The chemical problem on holo-[acyl-carrier-protein] synthase was a site that mixed grease with charge. Aromatic and aliphatic side chains needed covering, but among them lay arginines and carboxylates, which are costly to bury without a partner.

Target sequence: MAIWGLGTDIVEVARIEQSLARGNSLVKRVLTPKEQEEMTASVDEAAFLAKRFAAKEACSKAFGRGISAGLSFQHMQVVHNEYGKPEWHFTETAAQWVKEQGISGSHLSISDEKHYAVATVILETD

Starting binder, 92 residues: VRPLTAREAYDAAKRIMEEYLARLRERGDERAYGFNVAEFEYAENPTNDDVFFILWLFLYRLDLDDYAFTEEDEENPTEETFNDIFAAVRER

Folding the sequences together gives this model.
Amino acid sequence: MAIWGLGTDIVEVARIEQSLARGNSLVKRVLTPKEQEEMTASVDEAAFLAKRFAAKEACSKAFGRGISAGLSFQHMQVVHNEYGKPEWHFTETAAQWVKEQGISGSHLSISDEKHYAVATVILETD
Amino acid sequence: VRPLTAREAYDAAKRIMEEYLARLRERGDERAYGFNVAEFEYAENPTNDDVFFILWLFLYRLDLDDYAFTEEDEENPTEETFNDIFAAVRER
């Protein structure tokens, strides 16, 4: 078992709040439709979006390409297992890269404070 | 000055992002690391929302997202819209 890729990202919630005040284009671009429903049910939409943005930025860094040909934040959905642990559901280009590169596992950790969200992603290979 | 089509706006945005990244690379600025604007060419039918999201993400990753787009900029972009963005950031 080996680490294929590692990514981390930190997001200031106030910067997300400023973007939301302009409209919802950030939301539509970063969150899947299911995640958008989850955000509208949350008590703090900016904090929710900041955590997901940090997670998806960290994930793109773990792939090692950032935003690259065909990769979208829509391809990296955050889901939760039965215990509430965040996990990745990859689709489209992200799923294709996982298969092509022999990535056998993925891990996601999200933490936040009043002003910041941080996410760390590890992609594994056998 | 006439509003650009979404495709023309996308091309203008790509041009200024490439010019800025080239300046960063010339001076060895690692902020350009991992950023490849050509990857957004997959939007065969871009919308103004596509254009301004890409620009926002570009500015955000470079710590330049204190630049604010107006609603008029997003709805009716012109060449001057993108030239003004470049002028605002090119020395930073």
């Amino acid at each position: 078992m080996a680490i294929w890729g590692l990514g981390t990202d930190i997001v200031e919630v106030a910067r997300i709040e400023q973007s939301l005040a302009r409209g919802n284009s950030l939301v539509k671009r970063v969150l899947t439709p299911k995640e958008q429903e989850e955000m509208t049910a949350s008590v703090d939409e900016a904090a929710f979006l900041a955590k997901r943005f940090a997670a998806k930025e960290a994930c793109s860094k773990a792939f090692g390409r950032g935003i690259s040909a065909g990769l979208s934040f829509q391809h990296m959905q955050v889901v939760h297992n039965e215990y509430g642990k965040p996990e990745w559901h990859f689709t489209e280009t992200a799923a294709q890269w996982v298969k092509e590169q022999g990535i056998s596992g993925s891990h996601l950790s999200i933490s936040d404070e009043k002003h910041y969200a941080v996410a760390t992603v590890i992609l594994e290979t056998d | 000055v006439r509003p650009l089509t979404a495709r023309e706006a996308y091309d203008a945005a790509k041009r200024i992002m490439e010019e800025y990244l080239a300046r960063l690379r010339e001076r060895g600025d690692e902020r350009a690391y991992g950023f490849n604007v050509a990857e957004f060419e997959y939007a065969e039918n871009p919308t103004n929302d596509d254009v301004f999201f890409i620009l926002w993400l570009f500015l955000y990753r470079l710590d330049l997202d204190d630049y604010a787009f107006t609603e008029e900029d997003e709805e009716n972009p012109t060449e001057e819209t993108f030239n003004d963005i470049f002028a605002a950031v090119r020395e930073r």

All structures and binding effects here were computed; none came from an experiment.

Initially, the binder's third helix laid Phe53, Trp56 and Leu57 on a patch including the target's Leu26, Phe53 and Ile67 (both chains had a Phe53). Salt bridges reached the target's Arg15, Arg29 and Glu57. Each candidate was compared with the template, meaning the best design so far.

## Candidate 1: position 34

With aspartate in place of Gly34, the binder was predicted to grip about as tightly as the template. Neither residue, in the second helix, made steady target contact. The binder's Glu39 lost its packing on the target's Ser68, and the swap was not kept.

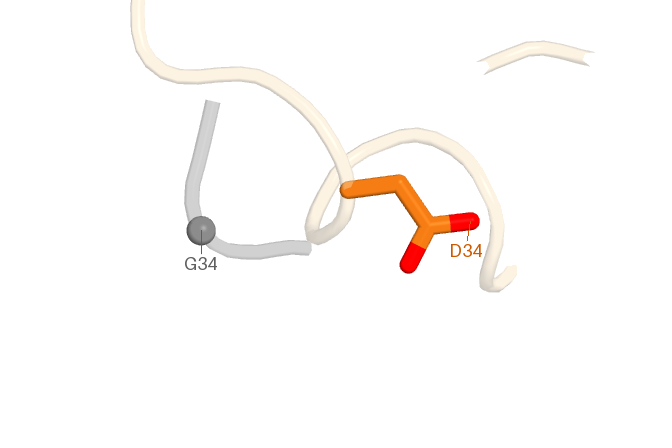
Aspartate in place of Gly34, with the old binder overlaid on the new pose, the old residue gray, the new orange, and no target residue (otherwise blue) near enough to draw. The close-ups each come from a single predicted structure, whose polar contacts are dashed; the text counts only contacts that most of the models share.

## Candidate 2: positions 56 and 60

Phenylalanine in place of Trp56, with histidine in place of Tyr60, enhanced predicted affinity. The pose shifted. On the third helix, ring 56 kept the target's Leu26 and Phe53 while trading Ser19 for Arg15. His60 gave up tyrosine's contacts with Arg15, hydrogen-bonded to Asp9, and packed against Val11, Phe53 and Glu57. A small polar ring plausibly suited that acidic corner, though neither swap was tested alone. This became the template.

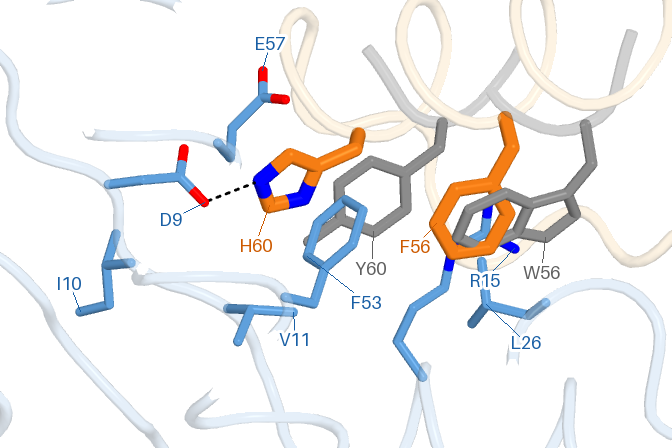
Phenylalanine in place of Trp56 and histidine in place of Tyr60, with target residues including Asp9, Val11, Arg15, Leu26, Phe53 and Glu57.

## Candidate 3: positions 11 and 53

Take arginine in place of Asp11, plus methionine in place of Phe53. Together they hurt modelled binding. Position 11, in the first helix, stayed off the target. Met53 retained the target's Arg29, Ile67 and Phe73 but lost the ring's contacts with Leu26 and Val30. Thinner coverage in this pose may have mattered, as may the charge reversal.

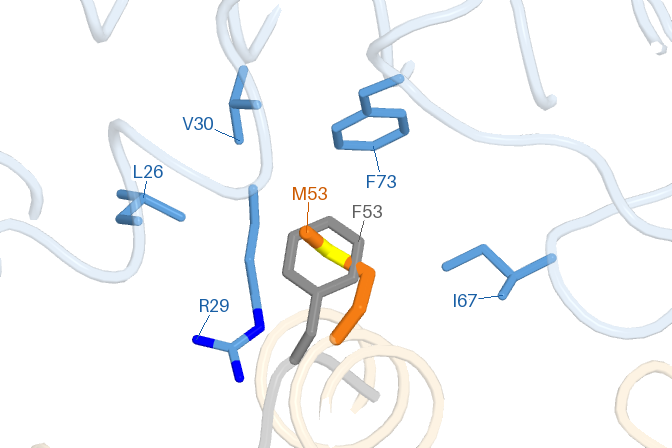
Methionine in place of the binder's Phe53, with target Leu26, Arg29, Val30, Ile67 and Phe73.

## Candidate 4: position 34

What aspartate in place of Gly34 did on this template, basically, was reduce predicted binding. The position still had no steady partner, but the binder's Asp49 lost a salt bridge to the target's Arg29, so any effect was presumably indirect.

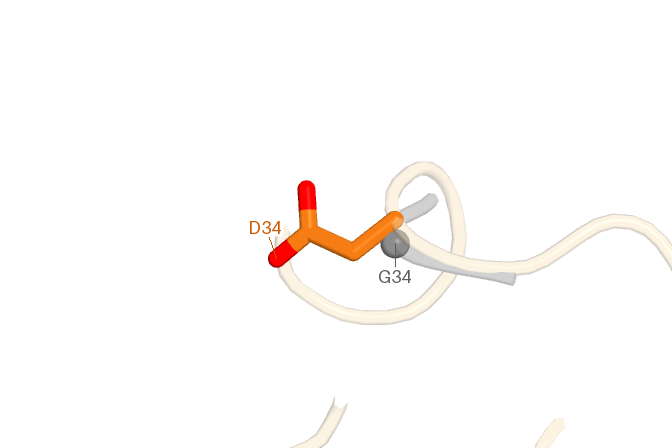
Aspartate in place of Gly34, with no target residue close enough to show.

## Candidate 5: positions 39 and 74

For tyrosine in place of Glu39 and leucine in place of Glu74, the computed outlook was negative. Loop residue 39 exchanged a backbone hydrogen bond with the target's Ser68 for packing on Ile67. Residue 74, in the fourth helix, went from grazing Ser25 to resting on Arg22. The pose moved, and the binder's Asp49 lost its bridge to Arg29. Removing two acids near an arginine-rich surface was a plausible cost.

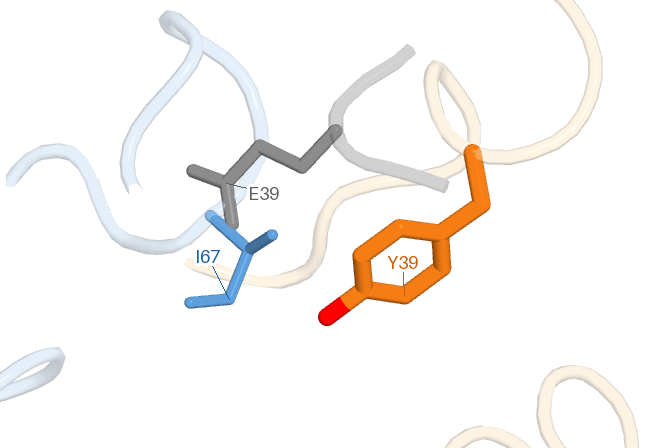
Tyrosine in place of Glu39 beside target Ile67, with the old binder overlaid on the new pose.

## Candidate 6: positions 33 and 34

Once aspartates stood in place of Tyr33 and Gly34, the expected grip was looser than the template's. Neither position steadily touched the target before or after, yet the binder's Asp49 lost the target's Arg29 and its Phe53 lost Val30. Adjacent negative charges may have unsettled the second helix.

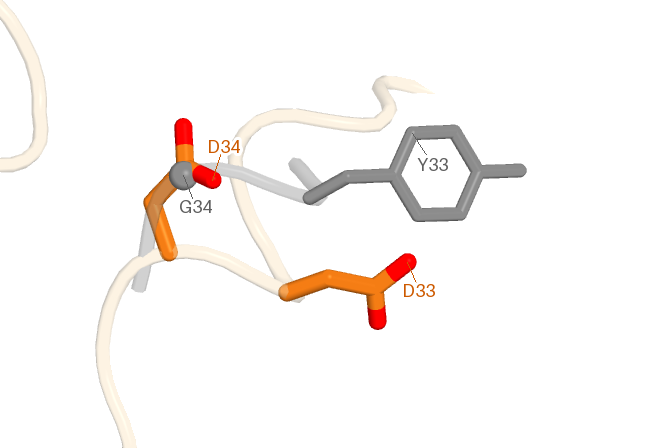
Aspartates in place of Tyr33 and Gly34, with no target residue within drawing range.

## Candidate 7: positions 12 and 53

Arginine in place of Ala12, with methionine in place of Phe53, raised predicted affinity. Arg12, in the first helix, made no steady contact. In a shifted pose, Met53 lay on the target's Ser25, Leu26 and Arg29, leaving Val30, Ile67 and Phe73. The binder's Asn36, Glu39 and Phe40 gained packing, while Asp49 and Asp50 lost their bridges to Arg29.

Methionine had also featured in the weaker candidate 3, so its value apparently depended on the partner swap or the pose. Both swaps entered the template.

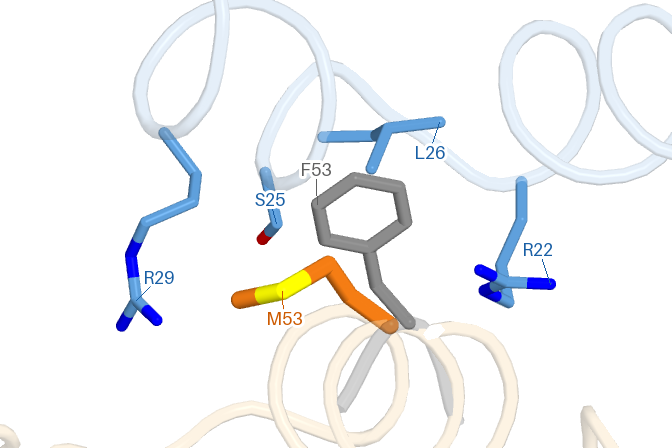
Methionine in place of the binder's Phe53 near target Arg22, Ser25, Leu26 and Arg29, with the old binder overlaid on the new pose.

## Candidate 8: position 34

Consider aspartate in place of Gly34 on the new template. It hurt predicted binding badly. Residue 34 still lacked a steady contact, but the pose shifted: the binder's Phe40 left the target's Arg29, and Asp49 left Gly23 and the Asn24 backbone. Glycine allows backbone shapes and close approaches that aspartate resists, which might have mattered here.

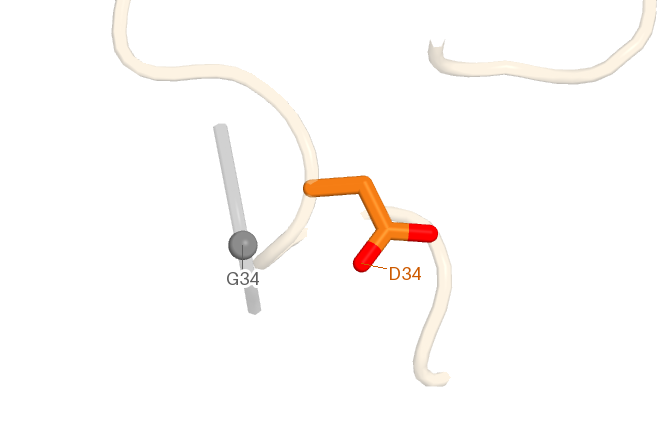
Aspartate in place of Gly34, with the old binder overlaid on the new pose and no target residue near enough to draw.

## Candidate 9: positions 40 and 74

What glutamine in place of Phe40 and isoleucine in place of Glu74 did was weaken modelled binding. Loop residue 40 stopped packing on the target's Arg29. Glu74 had hydrogen-bonded to Gln18 and salt-bridged Arg22, whereas isoleucine could only lean on Arg22. Either loss could have contributed.

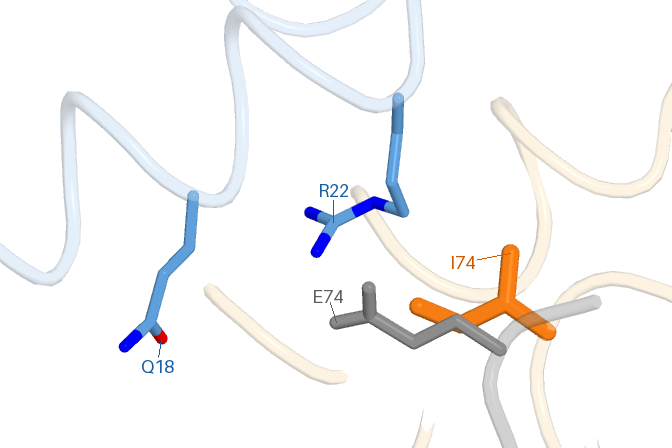
Isoleucine in place of Glu74, with target Gln18 and Arg22.

## Candidate 10: position 14

For leucine in place of Lys14, the predicted outlook was positive. Neither residue had a steady target contact, though the binder's Leu57 took over from Phe40 in packing on the target's Arg29. Leucine may have steadied the first helix, or shedding a positive charge may have helped; the contacts did not settle it. The swap joined the template.

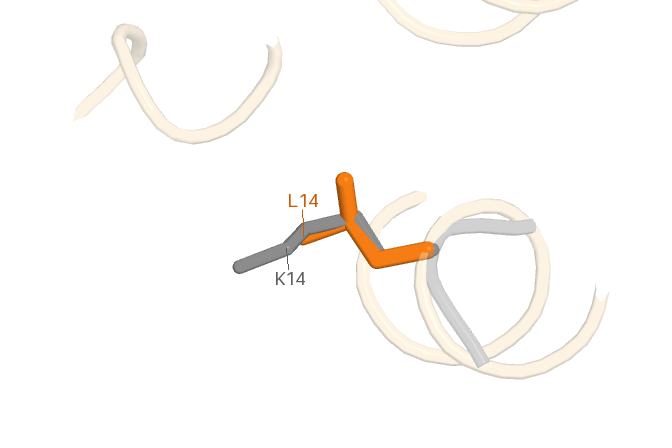
Leucine in place of Lys14, with no target residue close enough to show.

## Candidate 11: position 52

With tyrosine in place of Phe52, the binder was expected to grip far more loosely. Both rings packed from the third helix onto the target's Arg22, but the binder's Asp49 lost its salt bridge to that arginine, Leu57 lost Arg29, and Phe69 lost a backbone hydrogen bond to Gln18. The added hydroxyl perhaps crowded this junction.

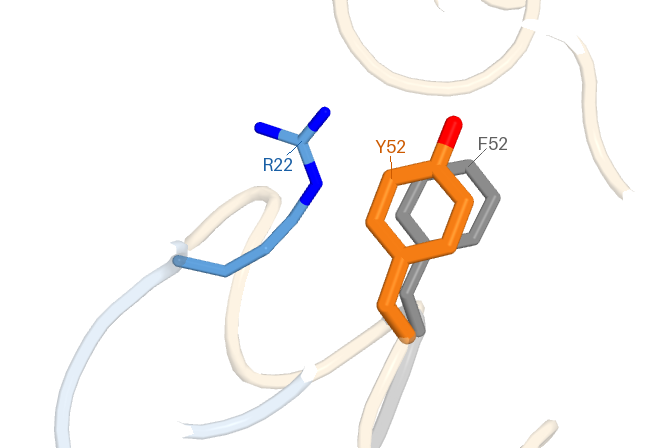
Tyrosine in place of Phe52, with target Arg22.

## Candidate 12: position 33

Aspartate in place of Tyr33 sharply reduced predicted affinity. The binder adopted a different pose, although neither residue held a steady target contact. The ring may have supported the binder's own structure, but the interface offered no direct explanation.

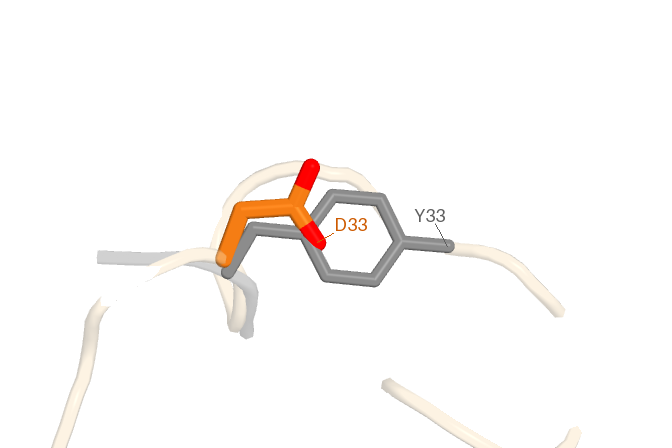
Aspartate in place of Tyr33, with the old binder overlaid on the new pose and no target residue within drawing range.

## Candidate 13: position 42

Now for phenylalanine in place of Tyr42. It left computed binding about the same. This loop residue went from brushing the target's Arg29 to packing on it, while the binder's Leu57 lost that contact. It looked like an even trade, and the template stood.

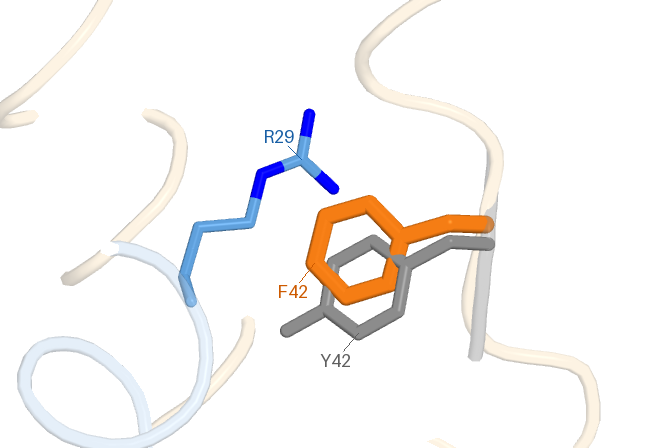
Phenylalanine in place of Tyr42, with target Arg29.

## Candidate 14: positions 33 and 74

What aspartate in place of Tyr33 and methionine in place of Glu74 did was leave predicted binding roughly unchanged. Asp33 stayed off the target. Met74 packed on the target's Gln18 and Arg22 without glutamate's polar bonds, and the binder's Asp66 gained a backbone hydrogen bond to Arg15. Given candidate 12, methionine apparently offset Asp33, so charge at 74 seemed negotiable. Neither swap was kept.

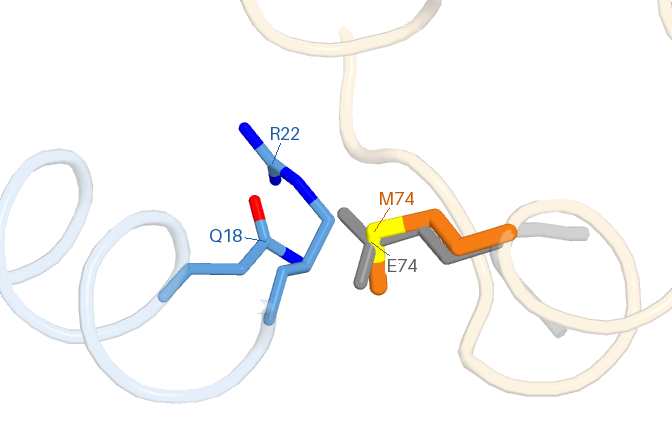
Methionine in place of Glu74, with target Gln18 and Arg22.

## Candidate 15: position 35

For serine in place of Phe35, the modelled outlook was strongly negative. Both residues merely grazed the target's Ser68, but the binder's Glu39 lost its hydrogen bond to the Ser68 backbone, Leu57 lost Arg29, and Phe69 lost Gln18. Such scattered losses suggested that the ring had braced this loop within the binder.

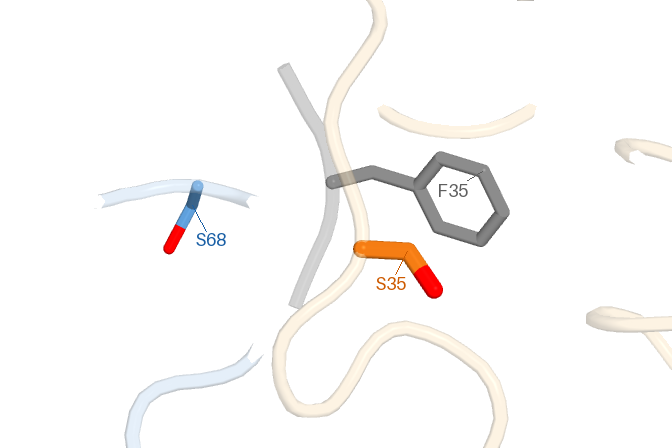
Serine in place of Phe35, with target Ser68.

## Candidate 16: position 53

Once serine stood in place of Met53, the predicted grip loosened. Packing on the target's Ser25, Leu26 and Arg29 gave way to a hydrogen bond with Arg22, and the binder's Asp49 lost its bond to Ser25. Serine was probably too short and polar to cover that surface.

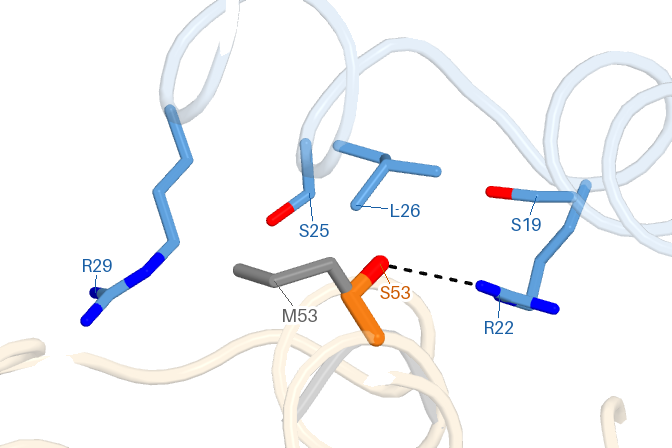
Serine in place of Met53, with target Ser19, Arg22, Ser25, Leu26 and Arg29.

## Candidate 17: positions 33 and 34

Aspartates in place of Tyr33 and Gly34 greatly reduced predicted affinity on this template. Gly34 had been making a backbone hydrogen bond to the target's Ser68, while Tyr33 had no steady partner. The candidate could not be placed reliably, so its contacts were unknown.

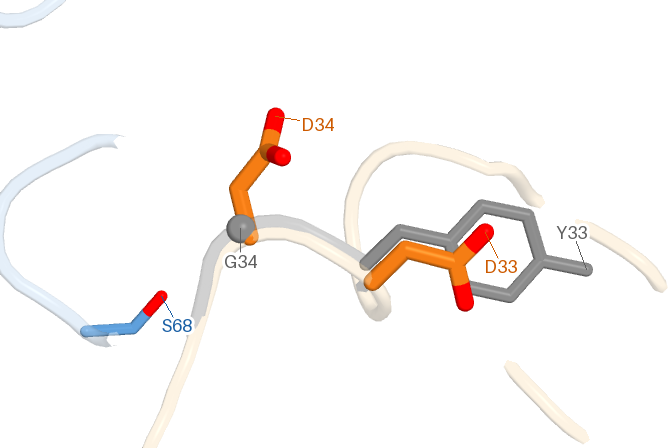
Aspartates in place of Tyr33 and Gly34 near target Ser68, with the variant overlaid on the earlier design's pose.

## Candidate 18: positions 34 and 83

Take aspartates in place of Gly34 and Asn83. They hurt expected binding severely. The backbone bond from residue 34 to the target's Ser68 vanished, and the binder docked differently. Position 83, in the fifth helix, had no steady contact either way. Earlier candidates made Asp34 the likelier cause, though it was not isolated here.

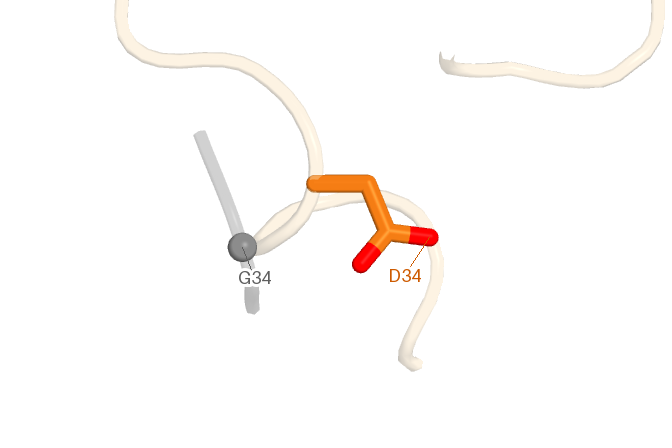
Aspartate in place of Gly34, with the old binder overlaid on the new pose and no target residue close enough to show.

## What the predictions favored

Candidate 10 was the best overall, with a confidently modelled interface and far better predicted binding than the start. It carried Arg12, Leu14, Met53, Phe56 and His60.

Final sequence: VRPLTAREAYDRALRIMEEYLARLRERGDERAYGFNVAEFEYAENPTNDDVFMILFLFLHRLDLDDYAFTEEDEENPTEETFNDIFAAVRER

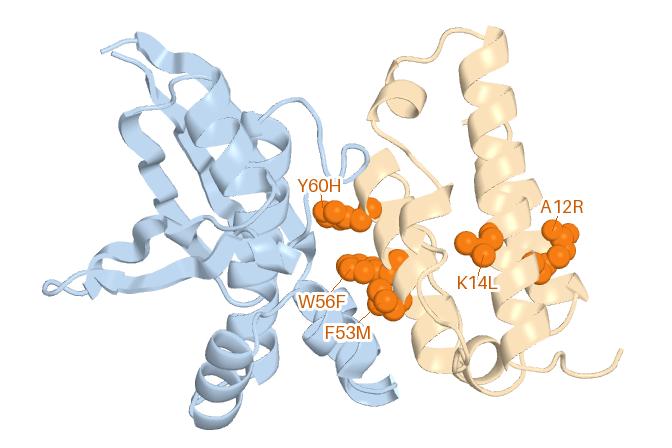
The final complex, with the target pale blue, the binder pale orange and side chains that differ from the start as orange spheres.

The predictions favored a hydrophobic face on the binder's third helix: Phe52 against the target's Arg22, Met53 over Ser25, Leu26 and Arg29, Phe56 on Ile16, Leu26 and Phe53, and Leu57 on Phe53 and Phe73. Beside it, the binder's His60 and Arg61 supplied polar partners for the target's Asp9 and Glu57.

Acids lined the rim, with the binder's Glu39 pairing with the target's Arg29, and Asp49 and Glu74 with Arg22. Methionine at 74 was tolerated in one pairing, whereas the pairings with leucine or isoleucine fared worse.

Behind the interface, the models favored leucine at binder position 14 and keeping Tyr33, Gly34 and Phe35, with the glycine backbone meeting the target's Ser68. They argued against tyrosine at 52, serine at 35 or 53, and, in most settings, aspartate at 33 or 34.